# Shaping a helical minibinder against an ArsR family regulator

The starting design was a 65-residue minibinder that laid two helices against a largely hydrophobic surface of its target, a bacterial ArsR family transcriptional regulator. All structures and binding outcomes here were predicted by modelling, and none was measured.

Target sequence: MNDQCCQIFHALGDKTRLKILELLKEKEICVTDICTHFDMTQPSISHHLDILKRAGLVSSEKRGREVYYTFKKDILVECCGKQFSVFDLALKPK

Starting binder: SPEDARMARRRAGKILKLARSLEARAKRYAREGDMTPEEAREYIRAVHEAAKFHIGLLARGLLPP

This is the structural model for those sequences.
Amino acid sequence: MNDQCCQIFHALGDKTRLKILELLKEKEICVTDICTHFDMTQPSISHHLDILKRAGLVSSEKRGREVYYTFKKDILVECCGKQFSVFDLALKPK
Amino acid sequence: SPEDARMARRRAGKILKLARSLEARAKRYAREGDMTPEEAREYIRAVHEAAKFHIGLLARGLLPP
Repeated sequence: MNDQCCQIFHALGDKTRLKILELLKEKEICVTDICTHFDMTQPSISHHLDILKRAGLVSSEKRGREVYYTFKKDILVECCGKQFSVFDLALKPK
Repeated sequence: SPEDARMARRRAGKILKLARSLEARAKRYAREGDMTPEEAREYIRAVHEAAKFHIGLLARGLLPP
């Protein structure tokens, strides 16, 4: 199993992180605006964003006093595309 | 969009078809002694979990159709 794909799978095993990505699917959003969608502290949301960033699922950019986040859809598409190829290879004769 | 939803359902159908094909092969391998029954069960479980995961992402609009 690809190590990055494992990180992606674990990163998406949390409802908060799935909701964060759903918010980001159409446009980039700053951390302050992301927080308005949750009954959670900004440090808690920032922790989730760090997990997503380490998995490569989001990137960030500082703009003035705000940090903006972008969903990296291509990374998720690549991981999902490879996963079933791994299953197929595991069944091939040696 | 309605077109995106239709394409997502088509993609989900392809994923299910692939998962069923892999399951059938693992079951055959177990019957023929190429896998233990335990190995086949774990493989099939992993395939089903991956299929559910991908279909869930499609339903949320997190994967393009």

Both binder helices gathered around the target's F84 and F87, with the target's L91 at one edge of this patch. The second helix continued past the target's C80, F9 and L12 to its L21, E22 and F71. Salt bridges joined binder R25 to target D88 and binder R60 to target E22. Each candidate carried mutations in the binder and was compared with its parent, the best design up to that point.

## The central patch and the L91 edge

The first candidate was I15→M + H54→L. In the parent, I15 rested on target F84 and H54 on target C80. This variant showed reduced predicted binding. It had no reliable modelled pose, so the loss could not be traced to particular contacts or to either mutation.

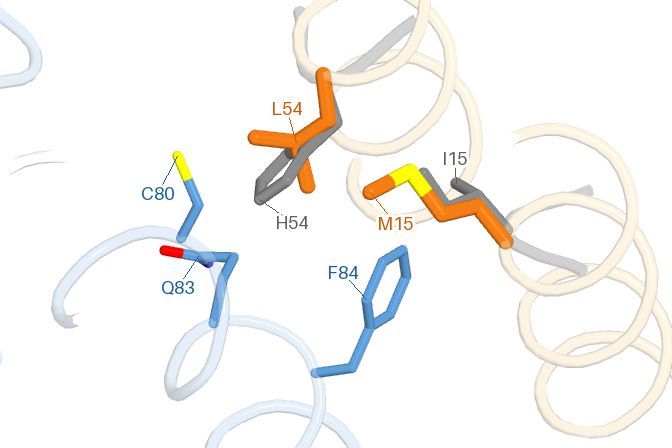
I15→M + H54→L near target C80, Q83 and F84, with old side chains in gray, new ones in orange and target residues in blue. Dashes in these pictures mark polar contacts in a single prediction; a bond that most other predictions lack is treated as absent in the text.

Y29→E replaced a tyrosine that lay against target L91 and hydrogen-bonded to its backbone. The prediction amounted to a neutral change. Glutamate touched target L91 and K92 and bonded to the K92 backbone, so one edge interaction apparently stood in for another.

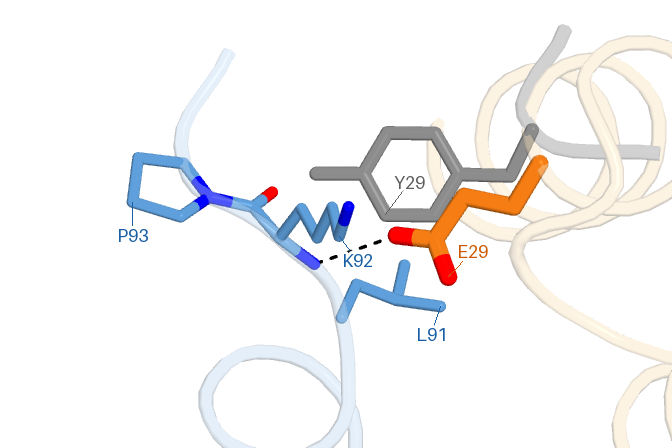
Y29→E beside target L91, K92 and P93.

Y29→R + F53→S altered the same tyrosine along with a phenylalanine that contacted target F9 and L12. Binding was expected to be on par with the parent's. Arginine bonded to the backbone of target A90, serine retained only the F9 contact, and binder L22 reached target F84. Neither aromatic ring seemed essential.

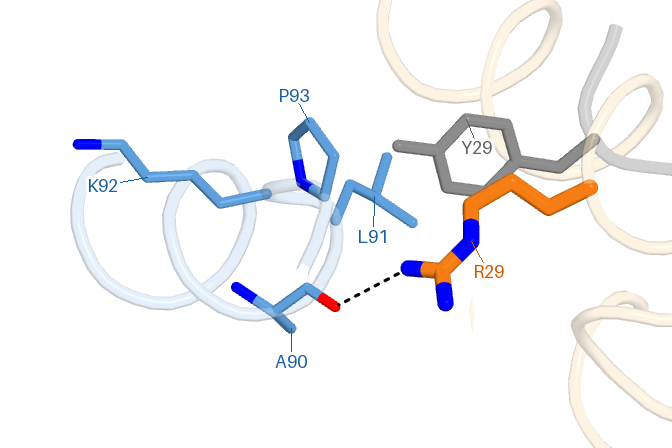
Y29→R beside target A90, L91, K92 and P93.

R25→K + L63→R changed the arginine that paired with target D88 and leaned on L91, plus a leucine that covered target L76, V77 and C80. With both in the sequence, predicted affinity was far lower. No dependable pose emerged. Lysine has less reach than arginine, and a charge at position 63 may suit that nonpolar surface poorly, but the two effects were not separated.

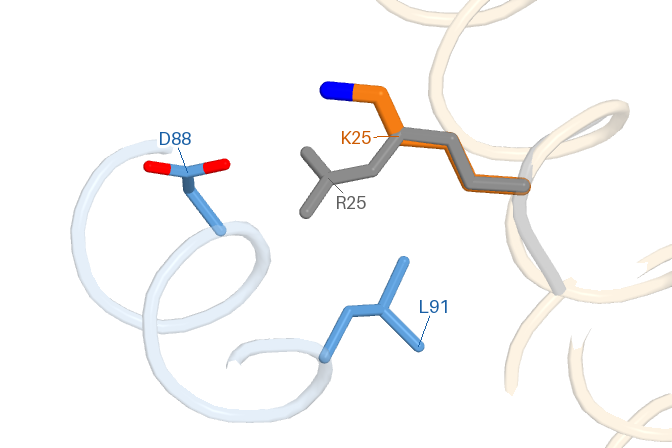
R25→K near target D88 and L91, with the variant overlaid on the parent's pose.

D4→S changed an aspartate that made no consistent contact with the target. In the model, this binder ranked alongside its parent. Serine made no lasting contact either, which probably explained the indifference.

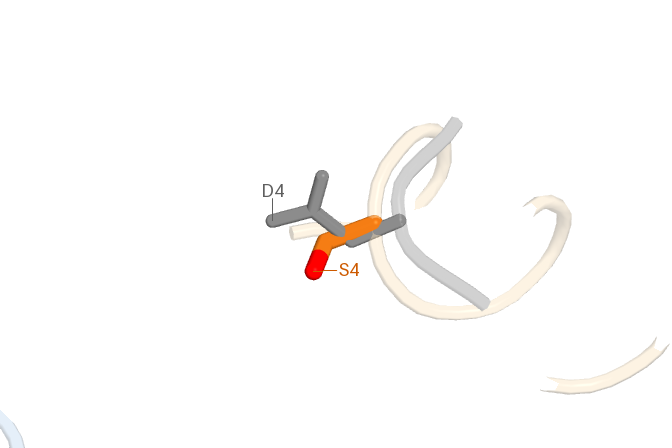
D4→S, with no target residue near enough to be drawn.

R25→M + A46→G removed the charge facing target D88 and the methyl group touching target F87. The computed outcome was strongly negative for binding, and the pose became uncertain. Methionine cannot form a salt bridge and glycine tends to loosen a helix, so either could have contributed.

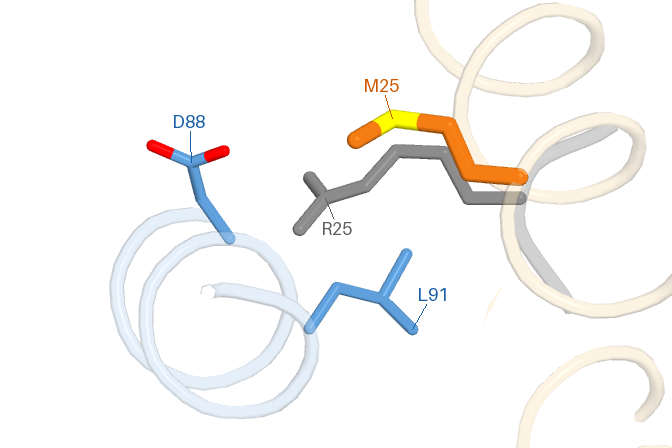
R25→M near target D88 and L91.

## The second helix and its neighbours

H54→L was next tested alone, replacing the histidine against target C80. The variant showed greatly reduced predicted binding and lacked a convincing pose. This mutation was therefore enough to disrupt the starting design, although no contacts were available to show why.

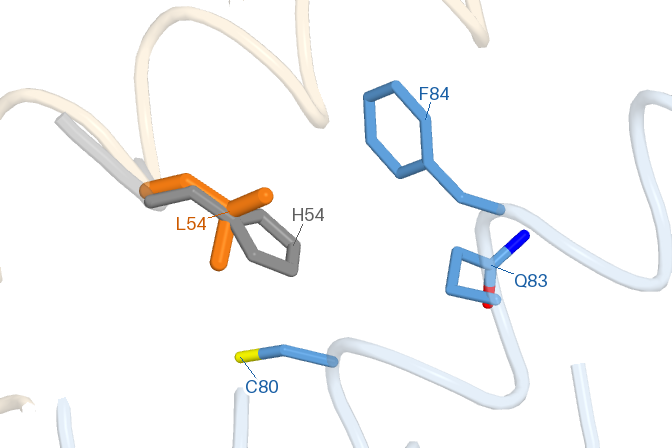
H54→L near target C80, Q83 and F84.

V47→Y + L63→Q exchanged a valine on target F87 and the leucine over target L76, V77 and C80. The predicted result was a major setback. The model found no trustworthy placement. Both polar replacements of L63 had now accompanied large losses, hinting that this parent needed its hydrophobic contact, though the rigid tyrosine might also have fitted badly.

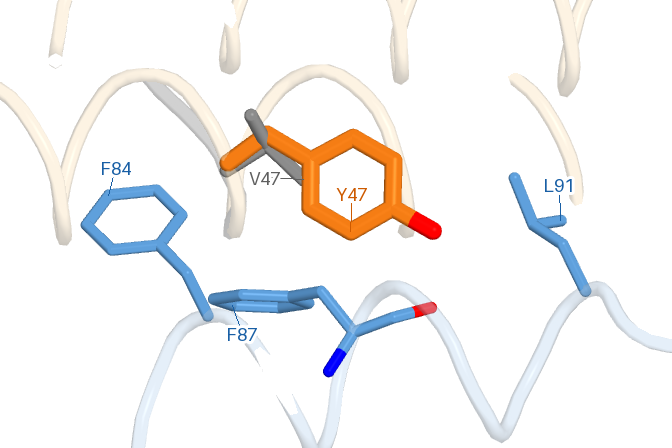
V47→Y near target F84, F87 and L91, with the variant overlaid on the parent's pose.

A50→K + A51→L enlarged two alanines, the first nestled against target Q83, F84 and F87 and the second only grazing F84. Binding was expected to be weaker than the parent's. Lysine kept the same neighbours, and leucine still made only marginal contact. The added bulk won no new partners, and a charge beside two aromatic rings may have been costly.

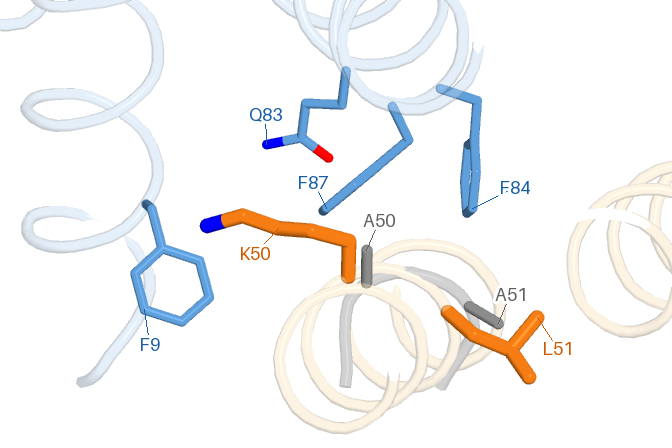
A50→K + A51→L among target F9, Q83, F84 and F87.

A51→L + L57→A again changed the alanine at the fringe of target F84, and shortened a leucine lying on target L12 and L76. With this pair in place, predicted affinity was lower and the pose was unresolved. Lost leucine packing was a plausible cause, but so was A51→L, which had now appeared in two weaker candidates.

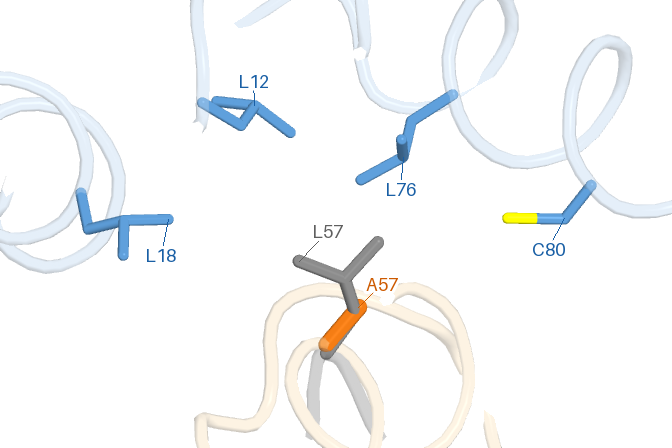
L57→A near target L12, L18, L76 and C80.

I15→M by itself replaced the isoleucine on target F84. Its predicted binding ranked level with the parent's. Methionine preserved the contact, suggesting that either hydrophobic side chain served and that H54→L had caused the loss in the first candidate.

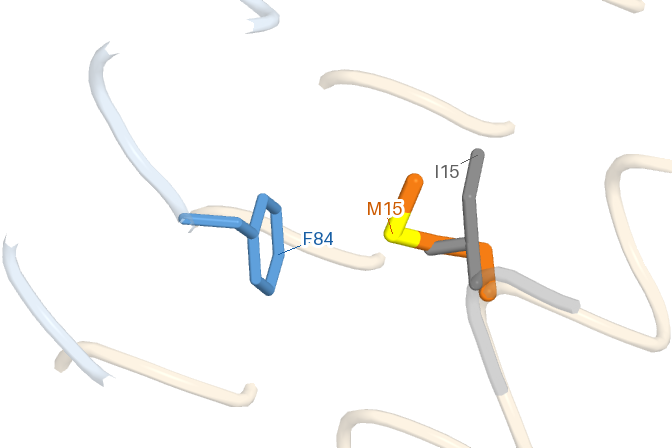
I15→M against target F84.

A46→W + F53→W put tryptophans in place of the alanine on target F87 and the phenylalanine on target F9 and L12. The computed effect on binding was negative. W46 still met F87, W53 added target L76 and C80, and binder Y43 reached target A90. However, binder Y29 lost its hydrogen bond and binder A50 left target F84. The large rings may have nudged the helices out of position.

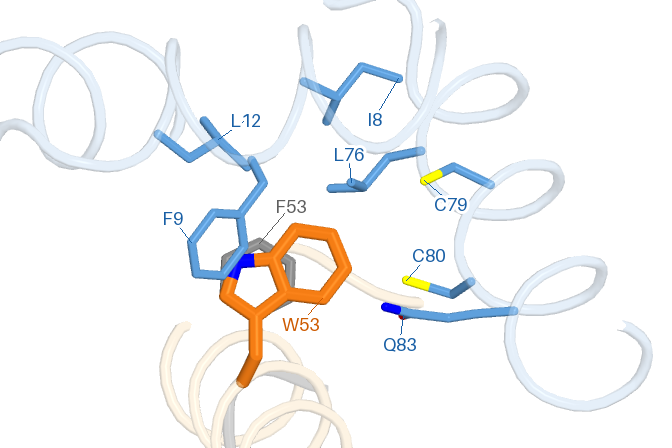
F53→W among target F9, L12, L76, C80 and their neighbours.

## The L21 patch and the aromatic pair

Y43→F + G61→L changed a tyrosine that contacted target F87 and L91 and bonded to the F87 backbone, along with a glycine that just brushed target K25. The variant showed improved predicted binding and became the parent. Phenylalanine kept the packing without the hydrogen bond, while leucine settled against target L21, E22, F71 and L76.

The binder's first helix also engaged, with D4 forming a salt bridge to target K73 and M7 touching target V77. Binder A50, F53 and L57 lost contact with target Q83, L12 and L76, respectively. Filling the hydrophobic site at position 61 was an appealing explanation for the gain, but neither mutation was tested alone.

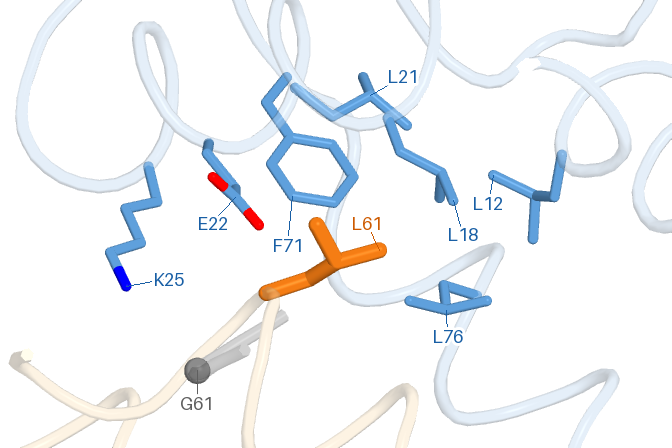
G61→L among target L21, E22, F71, L76 and their neighbours.

L18→S + P65→M replaced a binder leucine on target F84 and the terminal proline, which skimmed target K25. The prediction came out neutral. Serine still touched F84, and methionine remained peripheral. Binder I15 lost a contact with target C80, while binder L22 moved onto F84, perhaps compensating for the smaller side chain.

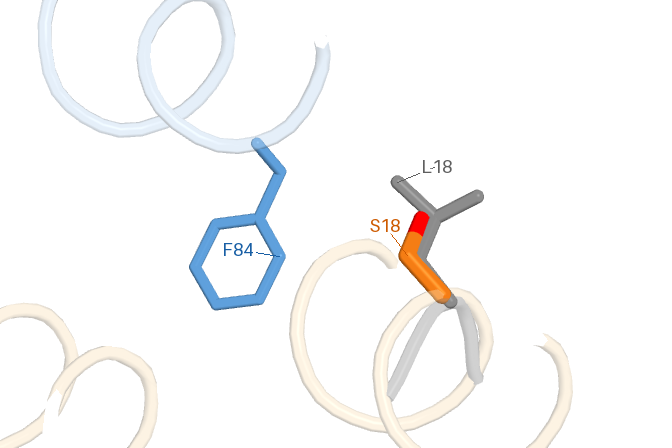
L18→S beside target F84.

L18→Q + A50→S made two binder positions polar: the leucine on target F84 and the alanine on target F84 and F87. Binding was expected to match the parent's. Both new residues kept those contacts. Binder A19, L22 and V47 closed in on F84, although I15 again left target C80. Position 18 appeared tolerant, and serine was presumably small enough for position 50.

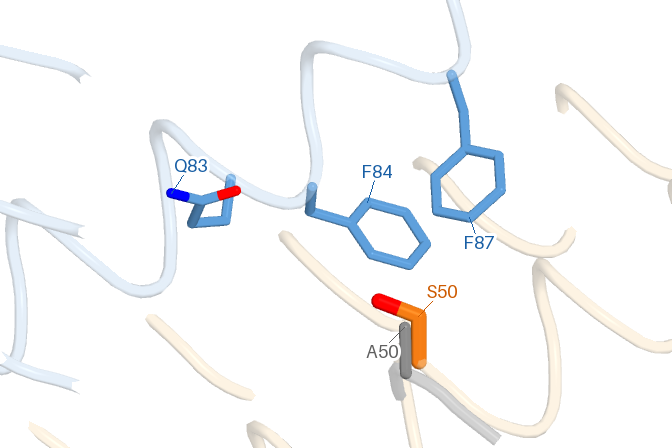
A50→S beside target Q83, F84 and F87.

D4→E + A46→V lengthened the aspartate paired with target K73 and enlarged the alanine on target F87. Once these were introduced, predicted affinity fell. The salt bridge and the F87 contact survived, and binder L62 picked up target F71, so the contacts did not explain the decline. Valine's modest helix propensity was one possibility.

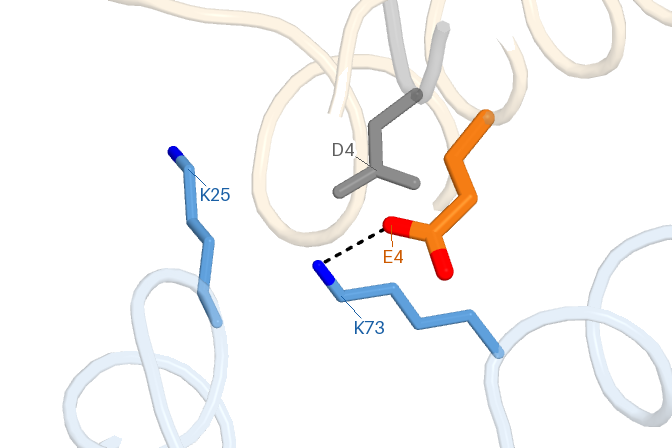
D4→E near target K25 and K73.

F53→L + L58→I changed the phenylalanine on target F9 and a leucine on target V77 and C80. The model ranked this binder far below its parent. L53 still contacted F9, but I58 lost V77 and scarcely reached C80. Since position 53 had accepted serine in an earlier background, suspicion fell on isoleucine, whose branch near the backbone may have prevented it from packing as leucine did.

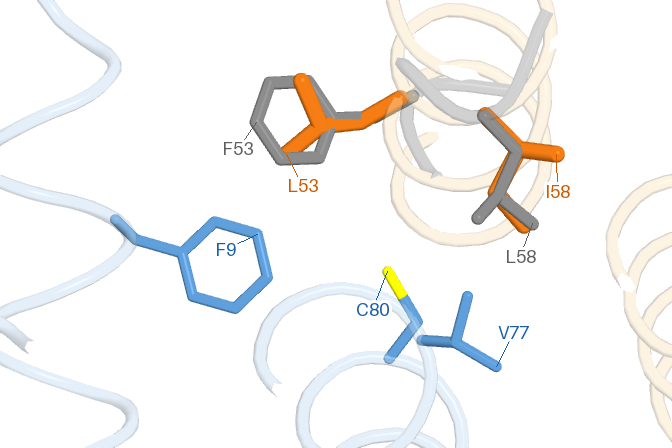
F53→L + L58→I near target F9, V77 and C80.

V47→M replaced the valine that touched target F87. The computed outcome was strongly positive for binding, and this candidate became the parent. Methionine spanned both target F84 and F87. Binder L18, A19 and L57 gained contacts with target D88, F84 and L76, respectively, while binder I15 lost target C80. The gain belonged to this single mutation, probably because a long, flexible side chain could mould itself to both rings.

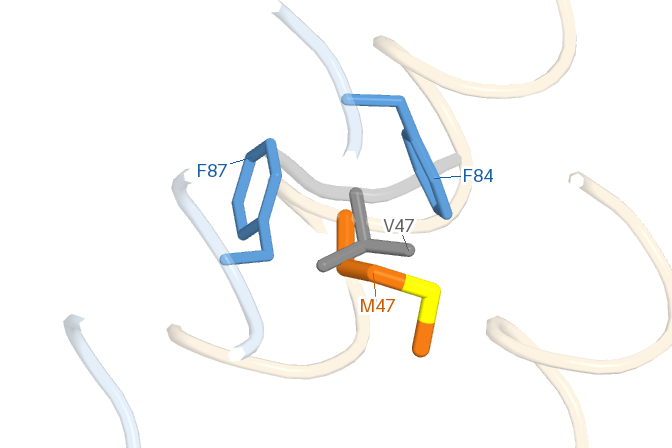
V47→M against target F84 and F87.

D4→S + H54→L altered the aspartate bridging to target K73 and the histidine, which in this parent touched target F9, C80, Q83 and F84. The variant showed improved predicted binding and was carried forward. Serine hydrogen-bonded to K73, and leucine kept the three nonpolar neighbours while releasing Q83. Binder S1, L61 and L62 gained contacts with target E26, L18 and F71, respectively, whereas binder A46 and L57 left target F87 and L76.

In the starting design, D4→S had been neutral and H54→L very damaging in the predictions. The intervening mutations may have seated the binder so that leucine now suited its hydrophobic surroundings, though neither change was isolated in this parent.

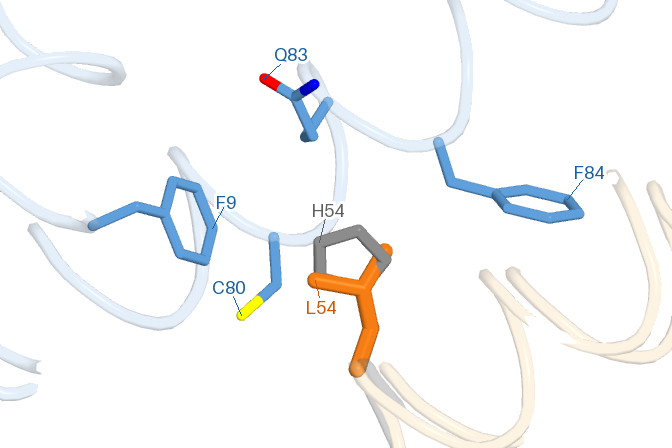
H54→L among target F9, C80, Q83 and F84.

## The complete interface

The best design overall carried D4→S + Y43→F + V47→M + H54→L + G61→L. It was predicted to bind far better than the starting design, and its interface was modelled with confidence.

Final binder: SPESARMARRRAGKILKLARSLEARAKRYAREGDMTPEEAREFIRAMHEAAKFLIGLLARLLLPP

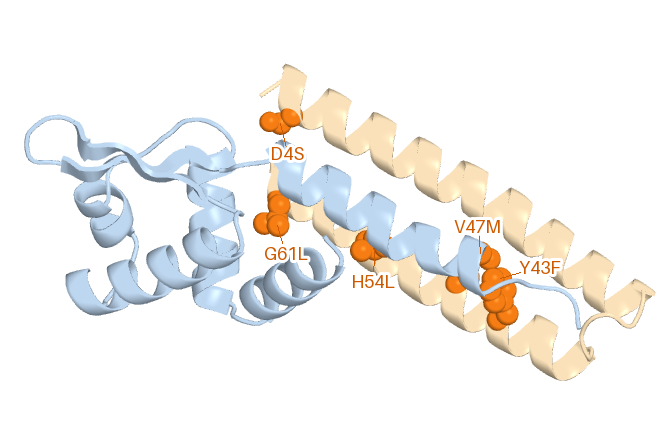
The final complex, with the target in pale blue, the binder in pale orange and side chains that differ from the start as orange spheres.

The predictions favored a continuous hydrophobic face fitted to this target. The clearest preference was for a flexible methionine at binder position 47, spanning target F84 and F87, with F43 and a small residue at position 50 nearby. Along the second helix, the favored design placed leucines at 54 and 58 around target C80, at 57 against target F9 and L12, and at 61 against target L21, F71 and L76. It retained binder R25 and R60 opposite target D88 and E22. Binder positions 15, 18, 29 and 53 accepted some substitutions.

The predictions argued for caution in replacing binder R25 or A46, enlarging positions 50 and 51, shortening L57, putting isoleucine at 58 or making L63 polar, although all of that evidence came from paired mutations. They favored leucine at 54 only after the surrounding interface had changed, so a mutation rejected in one parent could be worth testing again in another.